User: The target is a cupin domain-containing protein from unclassified Halobacteriales.

Target sequence: MSEQASTPQIRRVEDIEYESVGAADGMEKGVLVGEEHGAPNLAIRRFTLAPGGSVPRHTNEIEHEQYVLEGEYVVGIDDTEYTVSAGDTLHIPAGVVHWYRNEGDEQGAFLCAVPTGDDEIKLVE

Starting nanobody, numbered sequentially: DVQLQESGGGLVQAGGSLRLSCAASGSISSFNLMGWWRQAPGKEREFVARIGKSGSIKLADSVKGRFTISIDSAENTLALQMNRLKPEDTAVYYCFAFDRKTYWGQGTQVTVSS

Here is the predicted structure of the unmutated complex.
């Protein structure tokens, strides 16, 4: 049990560090709050997706719930592509193949909630 | 804030060449993605080319074989070499850069006459 689990946390926007998502072209990830900040069960991340950016087909062992913050872009889930825009919510089940393409000139962004634990990206051949 | 400034646009005959440059106020090597989009009169802005931090390159199908995107680390600039230009390439060309968020230049006009 994390010692921070008993203490409220406020994470300020200027303190969030972003990293490139190595499997993607034009995606940055910021962990807003998660296990390393004392959240024992859930993490919230913010992703940004550049104009013309993309993420190849992959799976994750855990489910992802997403809320679209900015832009309009394509999300593939299993064998179907969906166009999503700000205000939309997605559920991507554990183990399901998914991918992203931002074919527009506006940046995309979404919040992503996940259970704590391994969120390994497994590329699909 | 990052500032981007394009240069190298102008008037050129069909079949000719132009080289666009984009200067950045910060280190160009720090961006996740950089590239070029263009907008012809009355049309939506369309993707032209991008280059990633790892050196990955993508070009729009309409410019493959004719355009080349590159980074000049010594000059701290992004370049677009445009060969065998066609009237259809006439547009305002915009540089962009992305790390956590997207930055756009103000654009440079390219006009290709027949």

All structures and binding changes here are computed predictions, not laboratory measurements.

What does F98M in the binder's CDR3 do?

Advisor: It is predicted to bind much more weakly. F98 lies against target G26, M27, E28, T48, L49, A50 and Q107, while methionine yields no reliable pose. A flexible chain probably cannot replace the broad ring.

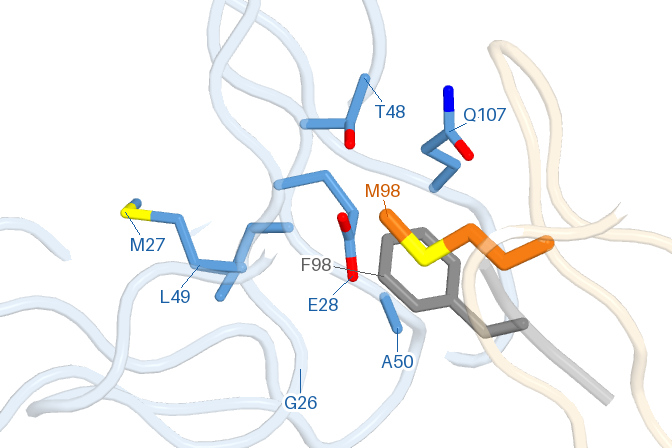
F98M beside target G26, M27, E28 and T48, with the old side chain gray, the new one orange and target residues blue. Each close-up shows one of several predicted models, with close polar atoms joined by dashes; the text counts only contacts that most of the models share.

User: What about L33Y in CDR1?

Advisor: This design is predicted to bind more weakly. Tyrosine keeps leucine's contact with target G26 and adds a hydrogen bond to D25. However, binder N32 loses its bonds to the target's G26 and M27 backbone, suggesting that the larger ring displaces its neighbor.

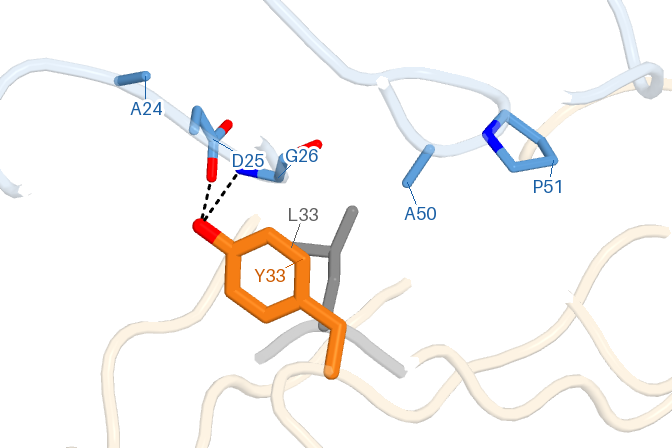
L33Y with target D25, G26, A50 and P51.

User: And K101G in CDR3?

Advisor: It is predicted to bind more tightly and becomes the parent. Lysine only grazes target Q107, and glycine also makes little contact. Binder R100 gains a backbone hydrogen bond to target E28 but leaves Y18, while binder N32 loses E28. Glycine's flexibility may let the loop settle differently.

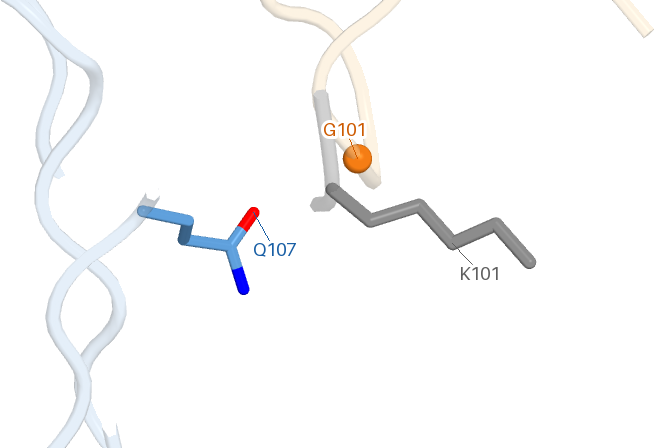
K101G beside target Q107.

User: How does F98L with D99S fare?

Advisor: The pair is predicted to bind much more weakly. Serine removes a negative charge near target E28, and leucine replaces the central ring, leaving no dependable pose. Ring loss is a plausible cause, though neither mutation is isolated.

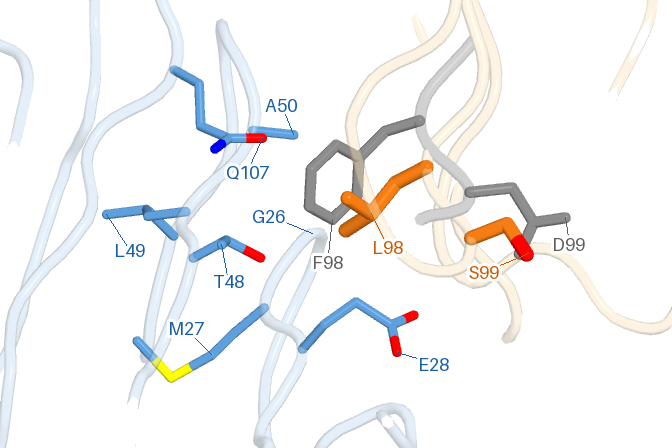
F98L and D99S with target G26, E28, T48 and Q107.

User: What if S56G, F98M and T102F are combined?

Advisor: Predicted binding is far weaker, with no credible complex. In the parent, S56 hydrogen-bonds to target D25, and T102 touches target P51 and bonds to Q107. Both hydroxyls disappear, alongside a mutation already unfavorable alone.

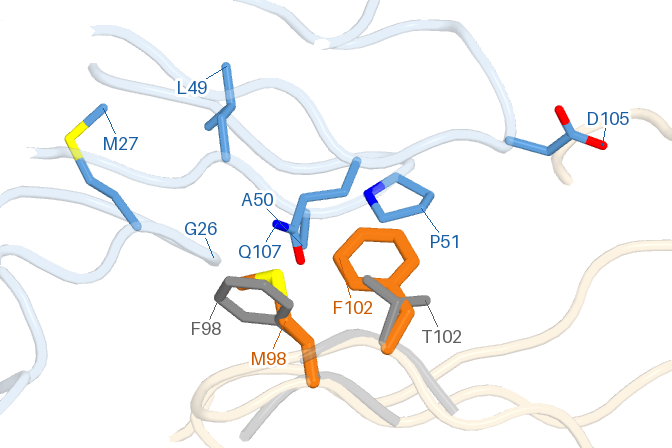
F98M and T102F overlaid on the parent's pose, near target A50, P51 and Q107.

User: And F96K, F98S and T102Q?

Advisor: This design is also expected to bind much more weakly, and its placement is uncertain. Binder F96 and T102 both touch target P51 in the parent. Replacing two aromatic rings with polar side chains probably removes too much nonpolar packing.

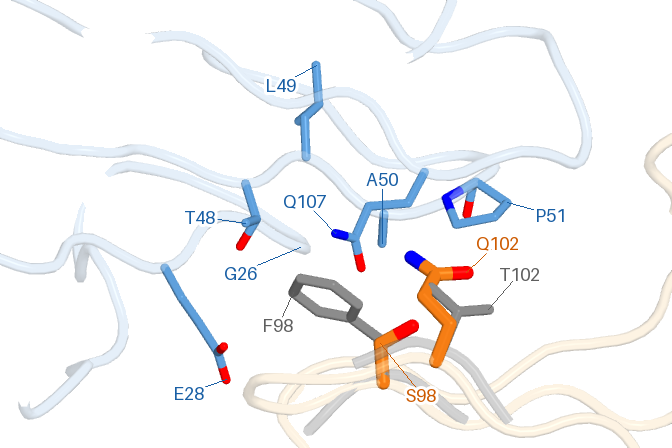
F98S and T102Q on the parent's pose, with target T48, P51 and Q107.

User: What does N32R do alone?

Advisor: The prediction is much weaker binding. The parent's small amide hydrogen-bonds to target S20 and the backbone of G26 and M27. Arginine gives no trustworthy pose, perhaps because it is too long to make those close bonds.

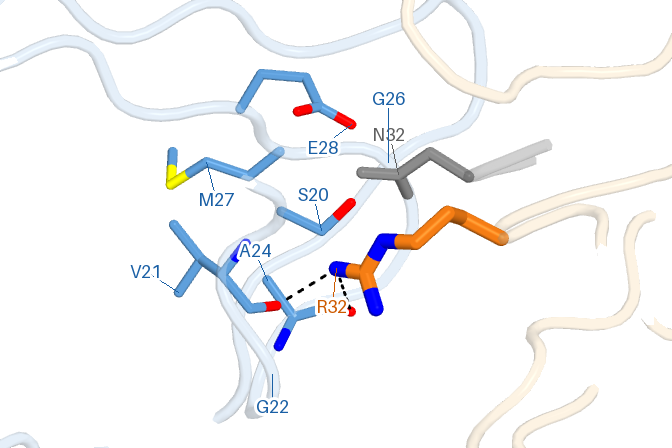
N32R among target S20, G26, M27 and E28.

User: How about R50H, R100E and G101K?

Advisor: Together they are predicted to bind more tightly, giving a new parent with K101 restored. In CDR2, H50 gives up arginine's salt bridge to target D25 and rests against G52. Binder E100 forms a salt bridge with target R46, touches Y18 and makes backbone bonds to T48 and Q107 in place of E28. Binder N32 also regains target E28. Removing a positive charge near R46 may help, but the mutations share the credit.

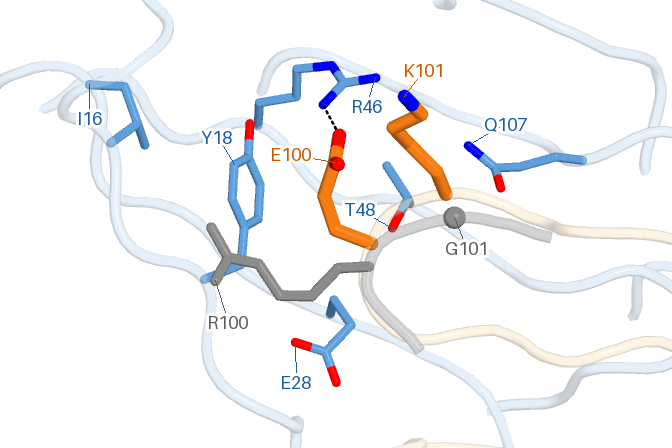
R100E and G101K with target Y18, R46, T48 and Q107.

User: What happens with L33G, F98Y and E100D?

Advisor: The design is predicted to bind far more weakly and has no reliable pose. It removes the leucine touching target G26, adds a hydroxyl to the closely packed ring and shortens the acid reaching target R46. Any of these could contribute.

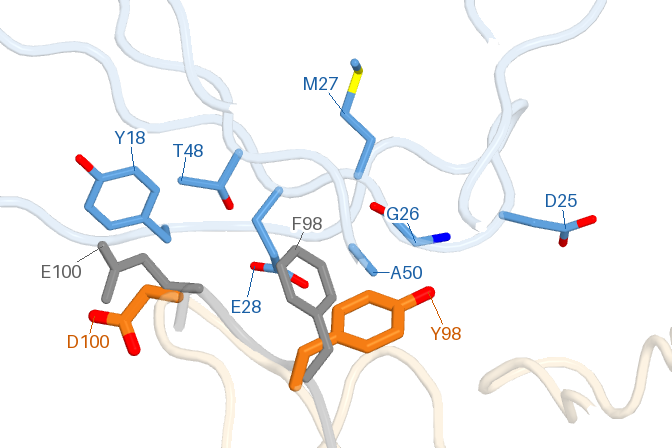
F98Y and E100D placed on the parent's pose, near target Y18, G26 and T48.

User: And D99Y?

Advisor: Much weaker binding is predicted. Both side chains merely brush target E28, but binder N32 loses its hydrogen bond to that residue, and binder F98 loses target M27 and L49. The added bulk seems to act indirectly, by disturbing the loops.

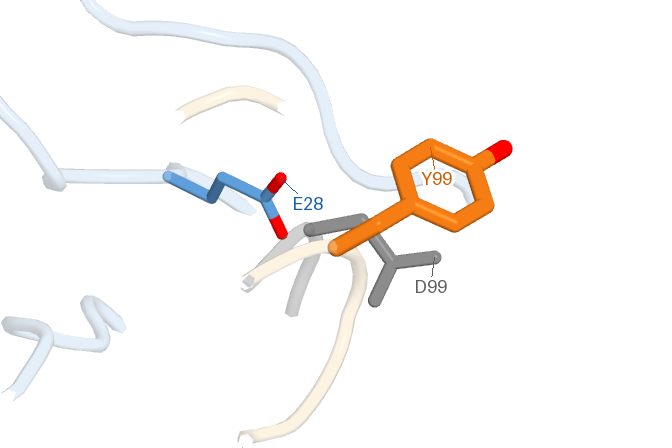
D99Y beside target E28.

User: What about N32V with F98K?

Advisor: They are predicted to bind much more weakly, with no convincing pose. Valine cannot reproduce the amide's hydrogen bonds around target S20 and E28, and lysine brings charge where the ring packs, so both probably hurt.

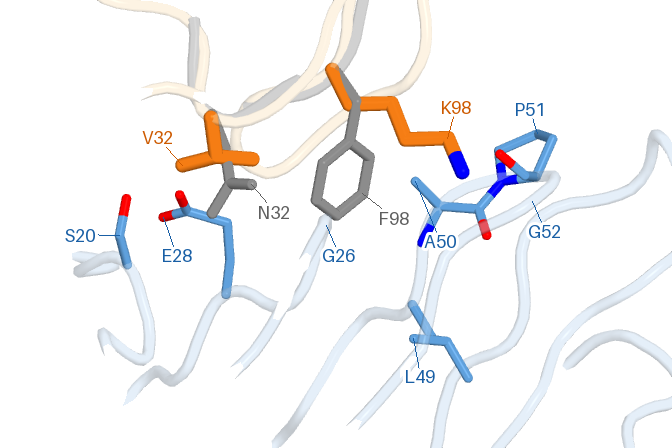
F98K and N32V overlaid on the parent's pose, with target S20, G26, E28 and A50.

User: And N32R with F98L?

Advisor: Again, modelled binding is far weaker and the pose unresolved. Both original side chains meet the target's G26 to E28 stretch. N32R is already unfavorable alone, so leucine's share is unclear.

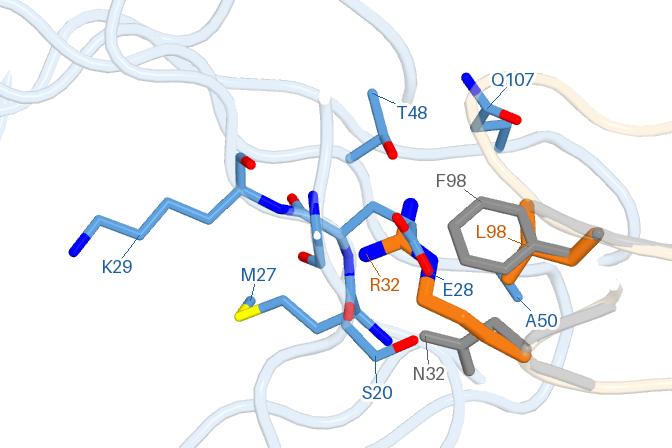
F98L and N32R on the parent's pose, near target S20, M27, E28 and T48.

User: How do S56R, F98I and E100D fare?

Advisor: This combination is predicted to bind much more weakly. It alters the residues that bond to target D25, cover the patch around A50 and pair with R46, and no dependable pose remains. Branched isoleucine may fit poorly where a flat ring lies, although its effect is not isolated.

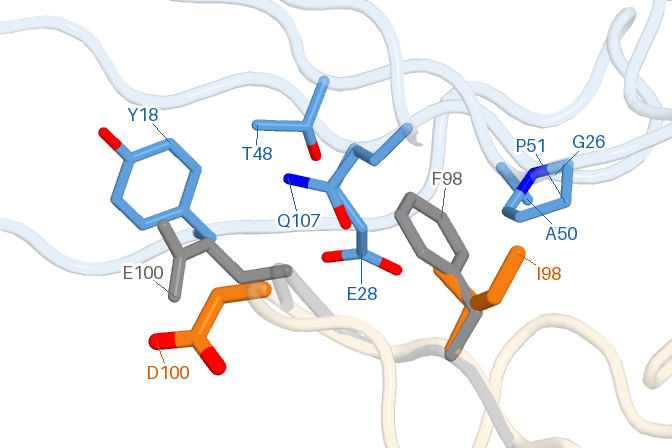
F98I and E100D placed on the parent's pose, with target Y18, E28, T48 and A50.

User: What does S56Y in CDR2 do?

Advisor: It is expected to bind much more weakly. Serine's hydrogen bond to target D25 gives way to ring contacts with D25 and G26. The binder shifts, and its N32 and L33 lose target G26, suggesting that tyrosine pushes CDR1 away.

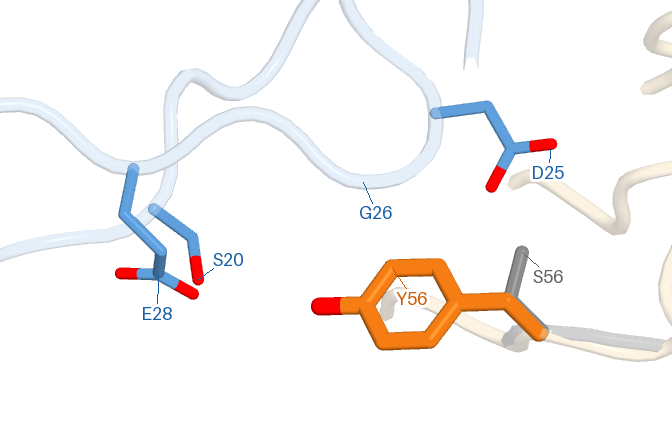
S56Y near target D25 and G26, with the parent overlaid on the new pose.

User: And F96M with E100N?

Advisor: This design is predicted to bind more tightly and becomes the parent. Binder position 96 only grazes target P51 either way. N100 loses the salt bridge to target R46, keeps Y18 and the backbone bond to Q107, touches E28 and bonds to T48 through its side chain. Binder W37 also gains target G52. A neutral amide may suit a site flanked by opposite charges, though M96 could contribute.

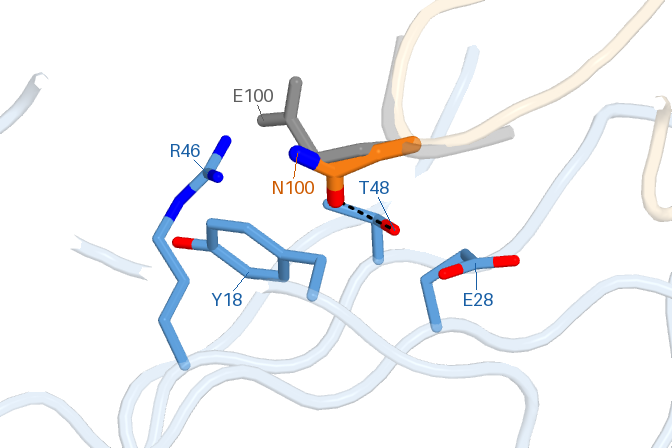
E100N among target Y18, E28, R46 and T48.

User: What about N100R?

Advisor: With arginine, the design is predicted to bind more weakly. It keeps target Y18 and bonds to T48 through its backbone, but loses asparagine's contacts with E28 and Q107. Binder F98 also loses target Q107. Arginine's length, or repulsion from target R46, may be responsible.

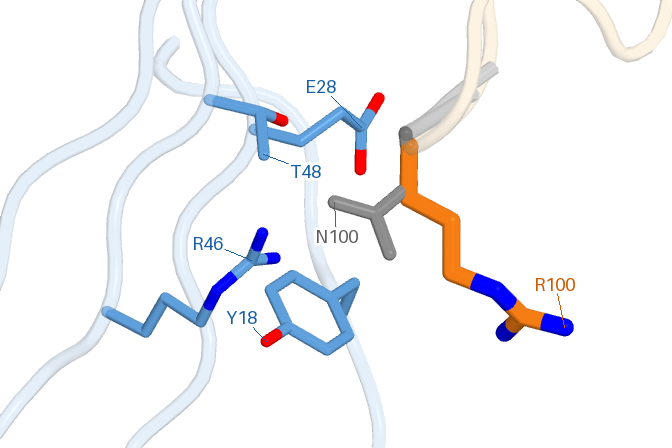
N100R with target Y18, E28, R46 and T48.

User: And H50R, S56N and N100R together?

Advisor: They are predicted to bind much more weakly. Binder R50 recovers its salt bridge to target D25, and N56 preserves serine's hydrogen bond there, but R100 retains only target Y18. The drop exceeds that of N100R alone, implicating the CDR2 mutations, although their added contacts do not explain why.

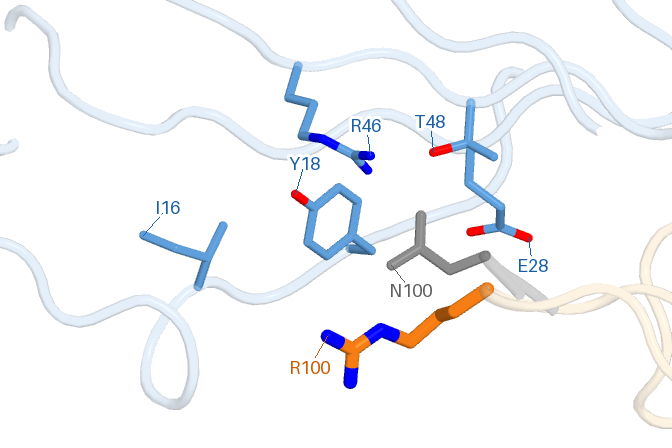
N100R beside target I16, Y18, E28, R46 and T48.

User: Which design is best overall, and what does this target want?

Advisor: The best carries R50H, F96M and R100N relative to the start, and is predicted to bind much more tightly than that design, with a confidently modelled interface.

Its sequence: DVQLQESGGGLVQAGGSLRLSCAASGSISSFNLMGWWRQAPGKEREFVAHIGKSGSIKLADSVKGRFTISIDSAENTLALQMNRLKPEDTAVYYCMAFDNKTYWGQGTQVTVSS

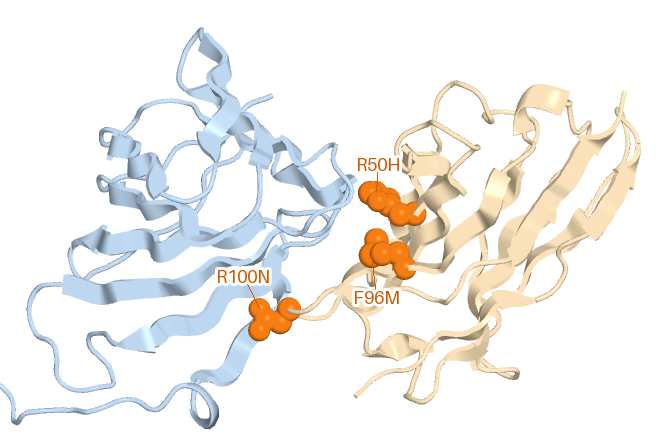
The whole final complex, with the target pale blue, the binder pale orange and the side chains changed by R50H, F96M and R100N as orange spheres.

The predictions favor two binder anchors: the flat ring of F98, spanning target G26 to E28, T48 to A50 and Q107, and the short amide of N32, bonding to target S20, E28 and the G26 and M27 backbone. Every design replacing either is predicted to bind much more weakly.

At binder position 100, they favor a compact, neutral hydrogen-bonding side chain, asparagine, over arginine. Small, polar S56 suits target D25, and L33 suits target G26. The best design also keeps T102 bonded to target Q107, framework W37 and W104 against target P51 and D105, and R45 paired with target D105, although those framework residues are never varied.

The predictions disfavor bulky tyrosine at binder positions 33, 56 and 99, where it costs the anchors some of their contacts. Salt bridges from binder positions 50 and 100 appear dispensable, so preserving the fit of N32 and F98 seems more valuable than adding contacts around them.